# Two Helices on a Resolvase: Reading an Interface Edit by Edit

## The starting design and how it sits

The target is a Holliday junction resolvase from Thermoplasmata, one of the enzymes that cut four-way DNA junctions. The sequence used here may be one domain of it.

Target sequence: MGKIFERELKGILNANEDVLARVTKTCDAMERMGYLRIREKPFMVVRGAGSLGVDLVAISAGLSLPIEVKSSTSDVLRFSRNEKLAIQAQEMIDDCRRVGLMPIYAFRYKRQRGDAWRIFTLDVGPLNGRLKPVYQRLPKIMPSKEGNLIMRWNDGMPLSRFIDYVVALQS

The binder is a minibinder of 64 residues, with two helices joined by a loop.

Starting design: GESRRERRRRRERRDLRENIRLAEREIFKLRTEPDPNFTPAQKRYLIKLYRNIVVGNKRFLRKV

Folding the sequences together gives this model.
């Protein structure tokens, strides 16, 4: 499984300096500035380590973000290619809609230089509280015309931008 | 010196212990501290999520 990228995302979100240096090495100035804003408001990150549920939980004051991590050499992930992916996504939609939490799908495109992470959510709205503005801006993983979820890397919010919004939210 | 495999195992064991500690701390906080940012339903869901994380990490820790 893609444990390397779970650790990478954890290191970014918890402002690990070695991880930040490595991932920003190929970033342009704006991407780098966005990533480095995490230093102002780092998350505490718990890894699922293969447990059922989610890959990571990012924790800050009044925020708990369940995160699924996907990595691929392709810039498109079709949930229909693996029935388990579709079932897991639907369960996450149902759970988060029921309790009003915002799930995160973080997509790492393996061939991408610079900011290789893209951030999505699922259609679990409406949401109330502090996360509403972020939820409204986050791209939702959308179904195809056949009704199956598709995650296209280029449609996602760059992680550098997501960090900027989340840090501003907590200021 | 320590081999590459031994370093990876030691790091993974350390990571698993840290995940358990953090998850148990979050469960304790959700159970004992008032928090206006979370509804009771959200707290119940998060506690269940962290309990699953604790169980899973403990299982892998015994294997590593």
């Amino acid at each position: 499984m893609g444990k390397i990228f779970e650790r990478e995302l954890k290191g970014i979100l918890n402002a690990n300096e070695d991880v930040l240096a490595r991932v920003t090495k190929t970033c342009d100035a704006m991407e780098r500035m966005g990533y480095l804003r995490i230093r102002e408001k780092p998350f505490m990150v718990v890894r699922g380590a293969g447990s059922l549920g989610v890959d990571l939980v990012a924790i800050s004051a009044g925020l708990s973000l369940p995160i699924e991590v996907k990595s691929s050499t392709s810039d498109v992930l079709r949930f229909s290619r693996n029935e388990k992916l579709a079932i897991q996504a639907q369960e996450m939609i149902d759970d988060c809609r029921r309790v009003g939490l915002m799930p995160i799908y973080a997509f790492r495109y393996k061939r991408q230089r610079g900011d290789a992470w893209r951030i999505f959510t699922l259609d679990v709205g409406p949401l109330n509280g502090r996360l509403k503005p972020v939820y409204q801006r986050l791209p939702k993983i959308m179904p195809s015309k056949e009704g199956n979820l598709i995650m296209r890397w280029n449609d996602g919010m760059p992680l550098s931008r997501f960090i900027d919004y989340v840090v501003a939210l907590q200021s | 010196g320590e081999s590459r495999r031994e370093r990876r195992r030691r790091r993974e064991r350390r990571d698993l212990r840290e995940n358990i500690r953090l998850a148990e701390r979050e469960i304790f906080k959700l159970r004992t501290e008032p928090d206006p940012n979370f509804t009771p339903a959200q707290k119940r869901y998060l506690i269940k999520l962290y309990r699953n994380i604790v169980v899973g990490n403990k299982r892998f820790l015994r294997k590593v």

Helix 1 lies over the target's strand residues Met44, Val46 and Ile59, touched by the binder's Leu22 and Glu26. Nearby, the binder's Asn19 reaches the target's Arg47, and its Asp15 forms a salt bridge with the target's Arg7. In the connecting loop, Asn37 and Phe38 rest against the target's Gly62, Leu63 and Ser64. Helix 2 begins beside the target's Asp95, Val99 and Leu101, passes Val57 and Ile59, and ends at the target loop from Gly48 to Gly50.

The structures are models, and the effects on binding were judged by computer from how a model rates the interface; nothing was measured in the laboratory. Each step applies one or two edits to the best design so far, and edits are carried forward only when the result is predicted to be an improvement.

## The helix ends and the connecting loop

What happens when leucine 16 to arginine, on helix 1, is combined with asparagine 57 to glutamate, near the end of helix 2? Leu16 only grazes the target's Ala49, while the Asn57 side chain hydrogen-bonds to the backbone of the target's Gly48. The pair is predicted to be strongly deleterious, and the starting design remains the best design so far. The model no longer settles on a placement for the binder, so there are no new contacts to read. Two charges replacing two uncharged side chains may suit this area poorly, though the pair cannot say which matters more.

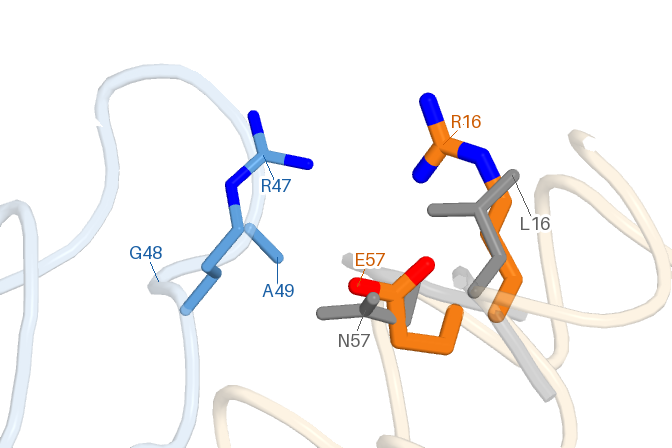
Leucine 16 to arginine and asparagine 57 to glutamate, with the old side chains in gray, the new ones in orange and the target's Arg47, Gly48 and Ala49 in blue. Each close-up shows one of several predicted models, with close polar atoms joined by dashes; the text counts only contacts that most of the models share.

How does the loop respond to asparagine 37 to tyrosine together with phenylalanine 38 to leucine? Asn37 sits against the target's Gly62, and Phe38 covers Gly62, Leu63 and Ser64. This step is predicted to be neutral, and neither edit is kept. Tyr37 spreads over the target's Ala61, Gly62 and Arg130, while Leu38 keeps only a slight touch on Ser64. The larger side chain at 37 may make up for the smaller one at 38.

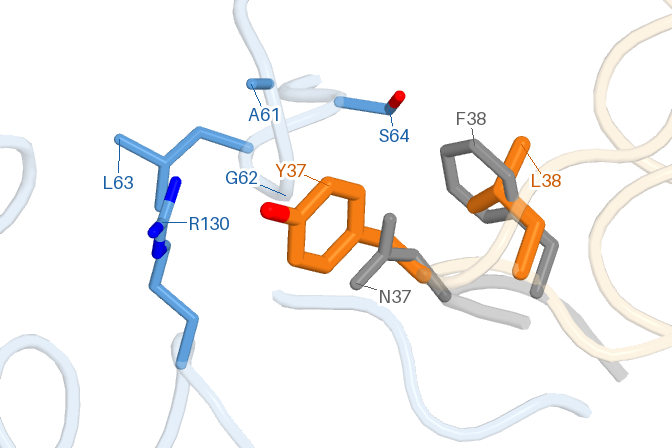
Asparagine 37 to tyrosine and phenylalanine 38 to leucine, beside the target's Ala61, Gly62, Leu63, Ser64 and Arg130.

Can asparagine 19 to leucine and tyrosine 45 to histidine be made together, one on each helix? Asn19 packs against the target's Val46 and Arg47 and hydrogen-bonds to the backbone of Arg47. Tyr45 packs against the target's Asp95, Val99 and Leu101. The combination is predicted to be strongly deleterious, so the best design so far is unchanged. Again the model finds no reliable pose. Leucine cannot replace the side-chain hydrogen bond of Asn19, which may contribute, but the effect of histidine is not separated from it.

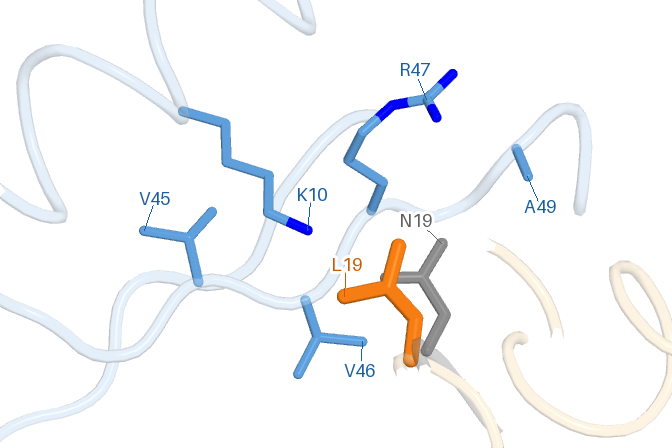
Asparagine 19 to leucine, laid onto the earlier design's pose, near the target's Lys10, Val45, Val46, Arg47 and Ala49.

## Helix 2's far half, the loop and position 26

What do leucine 49 to valine and asparagine 57 to serine do to helix 2? Leu49 packs against the target's Val54 and Val57, and Asn57 still holds the backbone of Gly48. Together the edits are predicted to be deleterious and are set aside. Val49 retains a light touch on Val57, and Ser57 merely brushes the target's Ala49. Both new side chains are smaller than the ones they replace, which probably leaves less contact at each position.

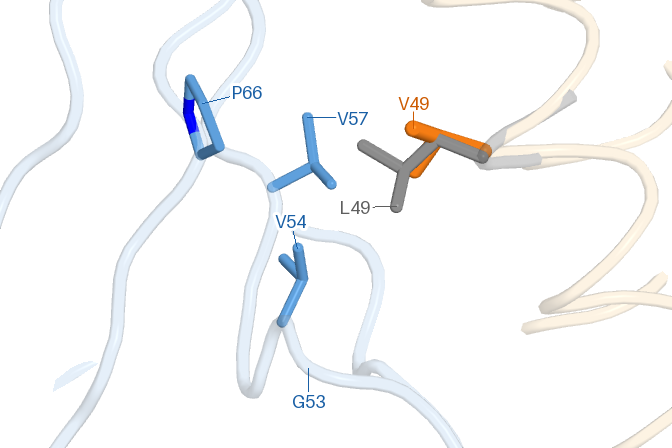
Leucine 49 to valine, near the target's Gly53, Val54, Val57 and Pro66.

What follows from glutamate 26 to arginine on helix 1, paired with phenylalanine 38 to isoleucine in the loop? Glu26 lies against the target's Met44 and Ile59; Phe38 has the contacts already described. The prediction is deleterious, and the best design so far stands. Arg26 keeps both of its neighbors, but Ile38 has no lasting hold on the target. Binder residues Leu22 and Asn37 also lose their contacts with Val46 and Gly62. The lost aromatic ring at 38 is a plausible cause, not an isolated one.

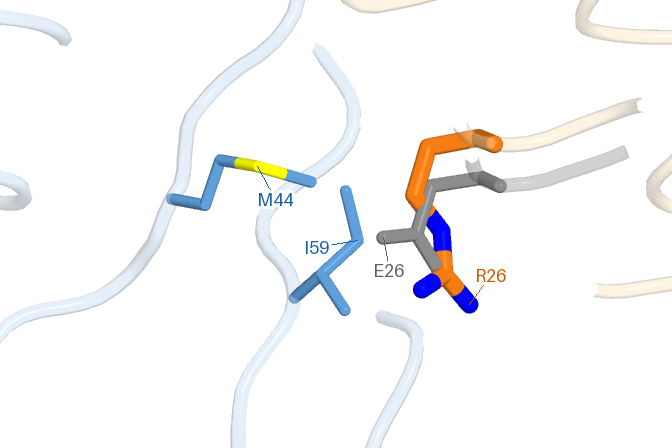
Glutamate 26 to arginine, near the target's Met44 and Ile59.

What if phenylalanine 38 to leucine is made alone? In the best design so far, Phe38 packs against the target's Gly62, Leu63 and Ser64. By itself, the edit is predicted to be deleterious and is not kept. Leu38 makes no steady contact with the target. Elsewhere, Asn19 gains a hydrogen bond to the target's Lys10 and Tyr50 gains contact with Val46, yet these do not rescue the prediction. Leucine's smaller, ringless side chain likely covers this patch less well.

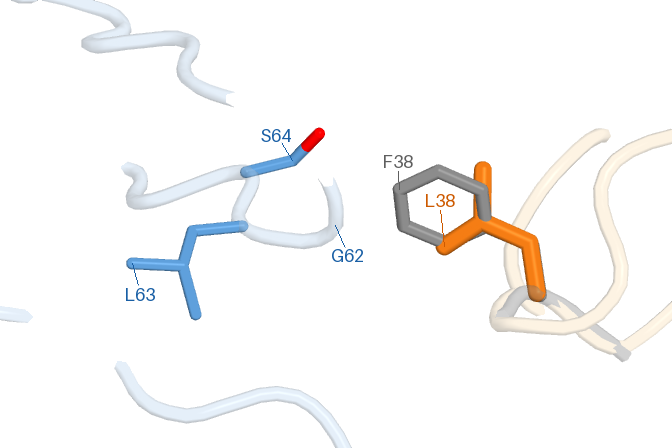
Phenylalanine 38 to leucine, near the target's Gly62, Leu63 and Ser64.

How much depends on glutamate 26 and phenylalanine 60, tested through glutamate 26 to asparagine and phenylalanine 60 to glutamine? Glu26 packs against the target's Met44 and Ile59, and Phe60, near the end of helix 2, against Ala49 and Gly50. The pair is predicted to be neutral, and the best design so far does not change. Asn26 touches the same two residues only lightly, and Gln60 just reaches the target's Lys3 and Ala49. Perhaps neither contact counts for much, although opposing effects could also cancel.

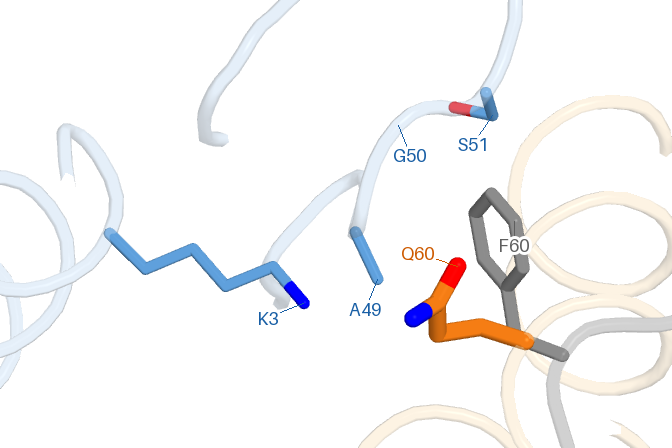
Phenylalanine 60 to glutamine, near the target's Lys3, Ala49, Gly50 and Ser51.

Does phenylalanine 38 to methionine, made alone, suit the loop? The ring of Phe38 still rests on the target's Gly62, Leu63 and Ser64. Methionine here is predicted to be deleterious, so phenylalanine stays. Met38 finds no stable partner on the target, and neighboring Asn37 lets go of Gly62. Methionine is nonpolar but has no ring, which suggests that greasiness alone is not enough here.

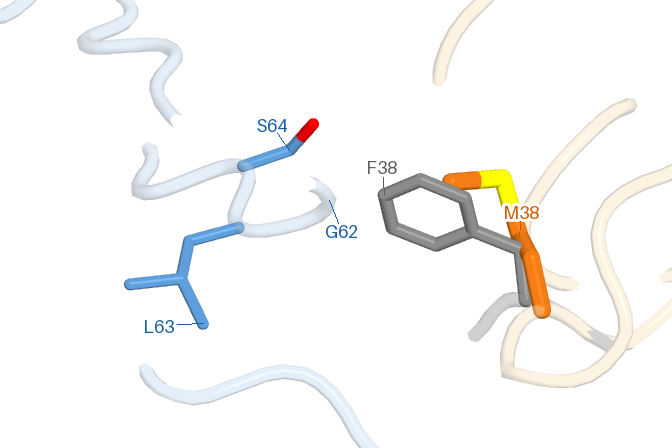
Phenylalanine 38 to methionine, near the target's Gly62, Leu63 and Ser64.

What comes of glutamate 26 to leucine with asparagine 57 to glutamate? Glu26 contacts the target's Met44 and Ile59, and Asn57 hydrogen-bonds to the backbone of Gly48. The two edits are predicted to be deleterious and go no further. Leu26 sits against the same pair of residues as before, whereas Glu57 only skims the target's Arg47, Gly48 and Ala49. Tyr50 trades Ile59 for Val46, and Leu46 loses Leu101. Losing the Asn57 hydrogen bond may explain part of this, but the pair does not prove it.

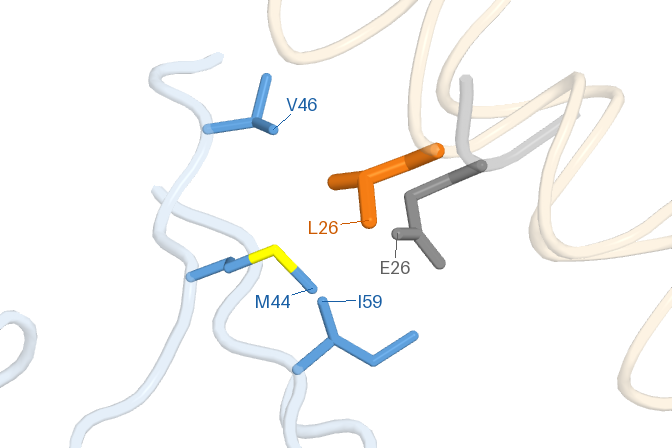
Glutamate 26 to leucine, near the target's Met44, Val46 and Ile59.

## The middle of helix 1, facing Val46

What does alanine 23 to leucine do on helix 1? Ala23 is small and makes only faint contact with the target's Val46. The edit is predicted to be plainly beneficial, and it is carried forward: the best design so far now has Leu23. The new side chain packs properly against Val46, and Tyr50 gains a hydrogen bond to the target's Ser64. There are losses too, including the salt bridge from Asp15 to Arg7 and Asn19's contacts with Arg47. Larger nonpolar contact with valine is the likely gain.

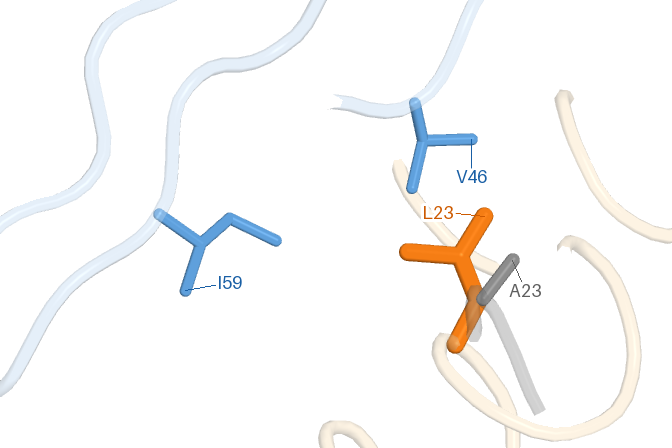
Alanine 23 to leucine, near the target's Val46 and Ile59.

With Leu23 in place, how does helix 2 take tyrosine 50 to leucine? Tyr50 packs against the target's Ile59 and hydrogen-bonds to Ser64. The edit is predicted to be strongly deleterious, and Tyr50 stays. No dependable pose remains from which to read contacts. Leucine has neither the aromatic ring nor the hydroxyl of tyrosine, so it cannot supply that hydrogen bond through its side chain; this probably matters.

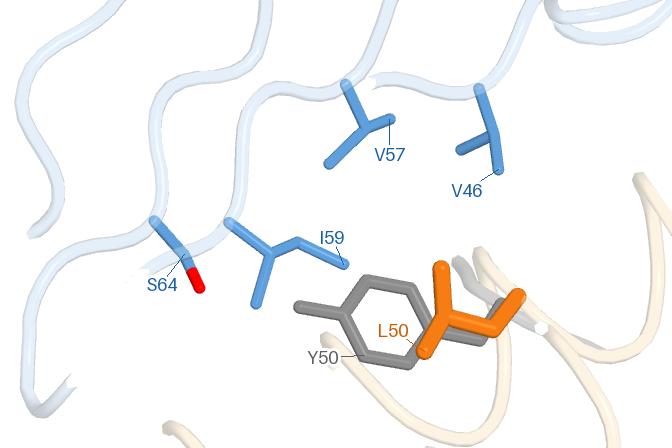
Tyrosine 50 to leucine, near the target's Val46, Val57, Ile59 and Ser64.

What if leucine 23 to lysine and glutamate 26 to phenylalanine are both placed on helix 1? Leu23 packs against the target's Val46, and Glu26 against Met44 and Ile59. This pair is predicted to be strongly deleterious, leaving the best design so far as it is. The binder's position becomes uncertain in the model. A positive charge at 23 is a poor match for nonpolar Val46, although the bulky ring at 26 could also be involved.

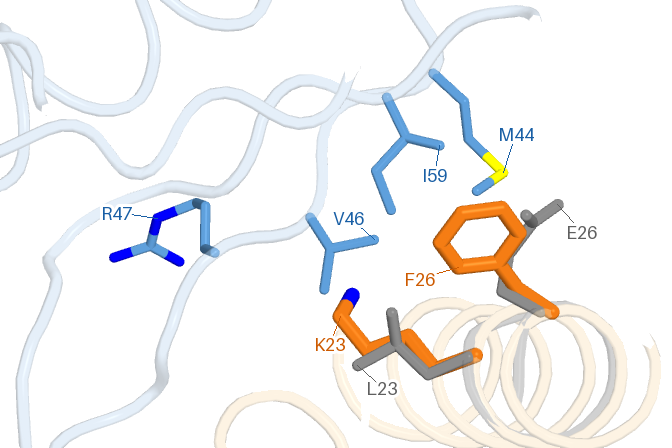
Leucine 23 to lysine and glutamate 26 to phenylalanine, laid onto the earlier design's pose, near the target's Met44, Val46, Arg47 and Ile59.

## The charged edge and the start of helix 2

How do aspartate 15 to glutamate and tyrosine 45 to leucine work as a pair? Asp15 has no steady partner on the target in the best design so far, while Tyr45 packs against the target's Asp95, Val99 and Leu101. The pair is predicted to be plainly beneficial, and both edits are carried forward. Glu15 forms salt bridges with the target's Arg7, Lys10 and Arg47. Leu45 keeps Tyr45's contacts and adds Cys96, while Lys48 gains a salt bridge with Asp95. Glutamate's longer acidic side chain probably helps it reach the basic cluster, but the credit cannot be divided between the edits.

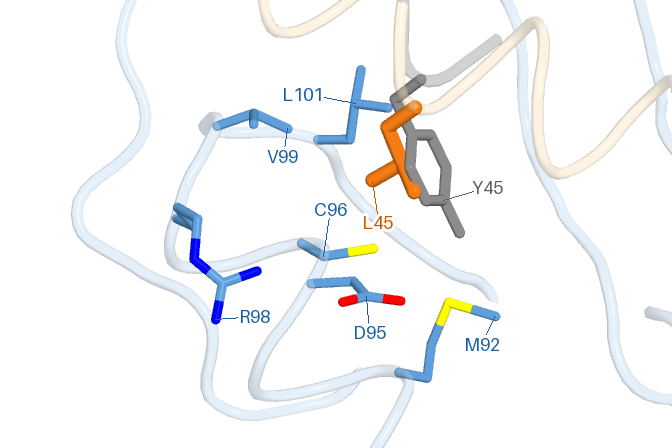
Tyrosine 45 to leucine, near the target's Met92, Asp95, Cys96, Arg98, Val99 and Leu101.

Can asparagine 37 to tyrosine accompany tyrosine 50 to leucine in this improved background? Asn37 lies on the target's Gly62; Tyr50 packs against Val57 and Ile59 and hydrogen-bonds to Ser64. The outcome is predicted to be strongly deleterious, and both original residues remain. The model gives no trustworthy pose. The missing ring and hydroxyl at 50 are the likelier problem, since tyrosine at 37 was tolerated earlier alongside leucine 38.

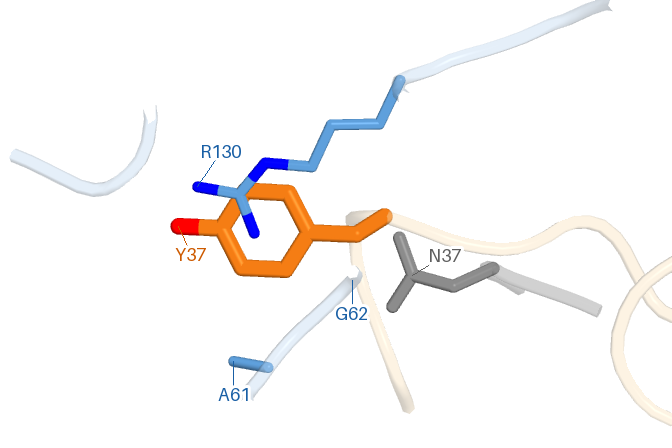
Asparagine 37 to tyrosine, near the target's Ala61, Gly62 and Arg130.

What does glutamate 26 to proline do in the middle of helix 1? Glu26 still contacts the target's Met44 and Ile59. The edit is predicted to be neutral, and glutamate stays. Pro26 touches the same two residues, while Glu15 loses its salt bridge with Lys10. The interface apparently does not need a charge at 26. Proline often disturbs helices, however, so a neutral interface prediction says little about folding.

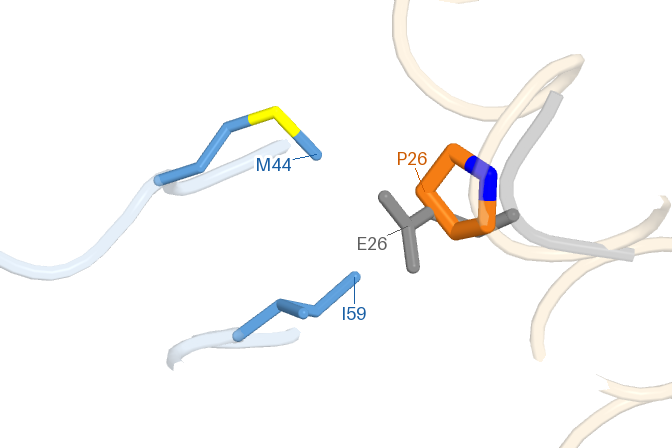
Glutamate 26 to proline, near the target's Met44 and Ile59.

What happens with leucine 23 to glycine on helix 1 and leucine 45 to tyrosine on helix 2? Leu23 packs against the target's Val46, and Leu45 against Asp95, Cys96, Val99 and Leu101. The pair is predicted to be strongly deleterious and is dropped. Gly23 hardly meets Val46. Tyr45 keeps all its neighbors except Cys96, but Glu15 loses Lys10 and Lys48 loses Asp95. The absence of a side chain at 23 offers a simple partial explanation, though the edits are not separated.

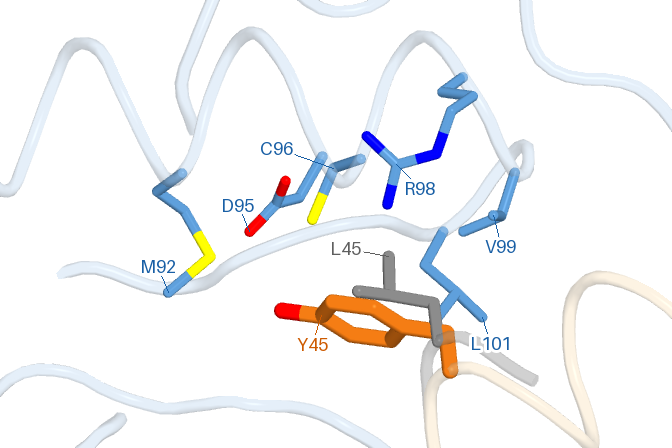
Leucine 45 to tyrosine, near the target's Met92, Asp95, Cys96, Arg98, Val99 and Leu101.

## The loop again, and the two helices above the strands

Can asparagine 37 to aspartate and phenylalanine 38 to methionine share the loop? Asn37 packs on the target's Gly62, and Phe38 on Gly62 and Leu63. Together they are predicted to be strongly deleterious, so the loop keeps its sequence. Asp37 does form a salt bridge with the target's Arg130, but Met38 has only a trace of contact with Gly62. Lys48 also loses its salt bridge with Asp95. The new charge pair apparently does not repay the other losses, among them the ring at 38.

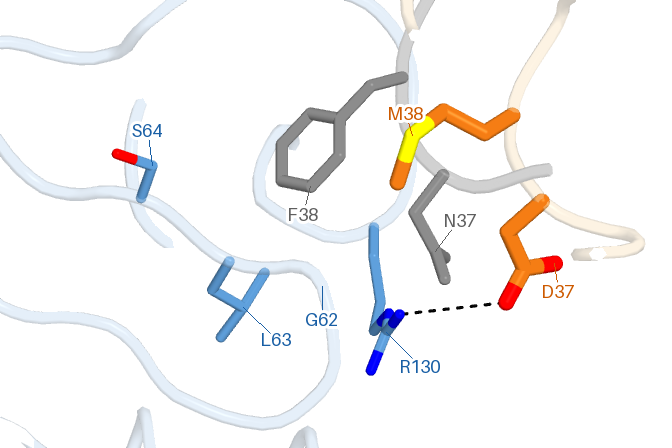
Asparagine 37 to aspartate and phenylalanine 38 to methionine, near the target's Gly62, Leu63, Ser64 and Arg130.

How does leucine 23 to phenylalanine fare alone? Leu23 packs against the target's Val46. The edit is predicted to be strongly deleterious, and leucine is retained. No clear binding pose survives in the model. Phenylalanine is also nonpolar, so its greater bulk is the natural suspect, though without a pose the contacts cannot confirm this.

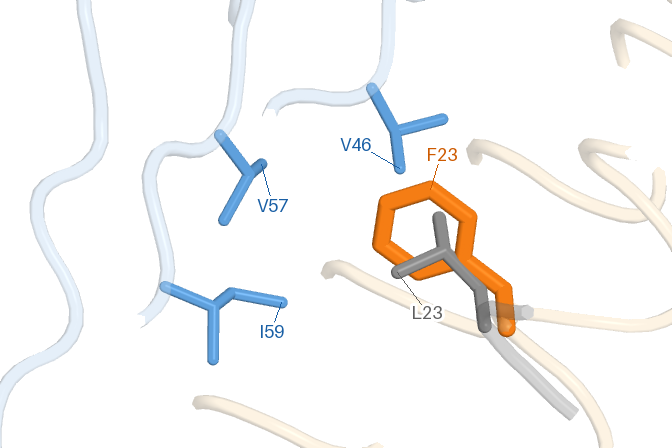
Leucine 23 to phenylalanine, near the target's Val46, Val57 and Ile59.

And what of tyrosine 50 to leucine, alone, now that Glu15 and Leu45 are present? Tyr50 packs against the target's Val57 and Ile59 and hydrogen-bonds to Ser64. Once more the edit is predicted to be strongly deleterious, and the best design so far keeps its tyrosine. The model cannot place the binder with confidence. As before, the lost ring and hydroxyl offer the most direct explanation.

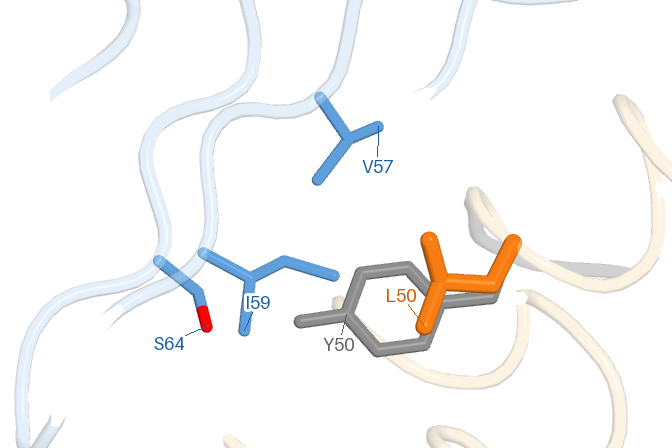
Tyrosine 50 to leucine, near the target's Val57, Ile59 and Ser64.

## The finished design

The overall best design carries alanine 23 to leucine, aspartate 15 to glutamate and tyrosine 45 to leucine. Relative to the starting design, the combination is predicted to be strongly beneficial, with a confidently modelled interface.

Final design: GESRRERRRRRERRELRENIRLLEREIFKLRTEPDPNFTPAQKRLLIKLYRNIVVGNKRFLRKV

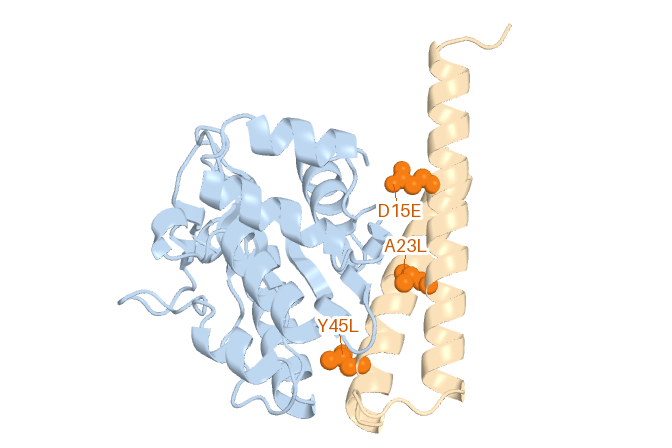
The whole final complex, with the target in pale blue, the binder in pale orange and the side chains that differ from the starting design as orange spheres.

## What this target wants from a binder

The predictions favor a nonpolar side chain of middling size at binder position 23, facing the target's Val46. Leucine improves on alanine, while phenylalanine alone is strongly unfavorable. Lysine and glycine also fail there, but only in pairs.

Position 50 calls for tyrosine, which combines packing on Val57 and Ile59 with a hydrogen bond to Ser64. Leucine fails in every attempt, including two made alone. Position 38 favors phenylalanine against Gly62 and Leu63: leucine and methionine are each worse alone, and leucine is tolerated only beside tyrosine 37.

At the charged edge, glutamate 15 suits the target's Arg7, Lys10 and Arg47, and leucine 45 suits the patch around Val99 and Leu101. Those two arrived together, so their separate worth is unknown. Asparagine is the safer choice at 19 and 57, where its side chain can hydrogen-bond to the target's backbone; every replacement tried there belongs to an unfavorable pair, so this advice is tentative. The same caution applies to keeping leucine at 16 and 49.

Position 26 is more forgiving, since proline alone is neutral, as is asparagine alongside glutamine 60. What the predictions advise against is removing the rings at 38 and 50, or putting charge, excess bulk or no side chain at all opposite Val46. A new salt bridge, such as aspartate 37 with Arg130, is no guarantee of a better interface when other contacts are lost.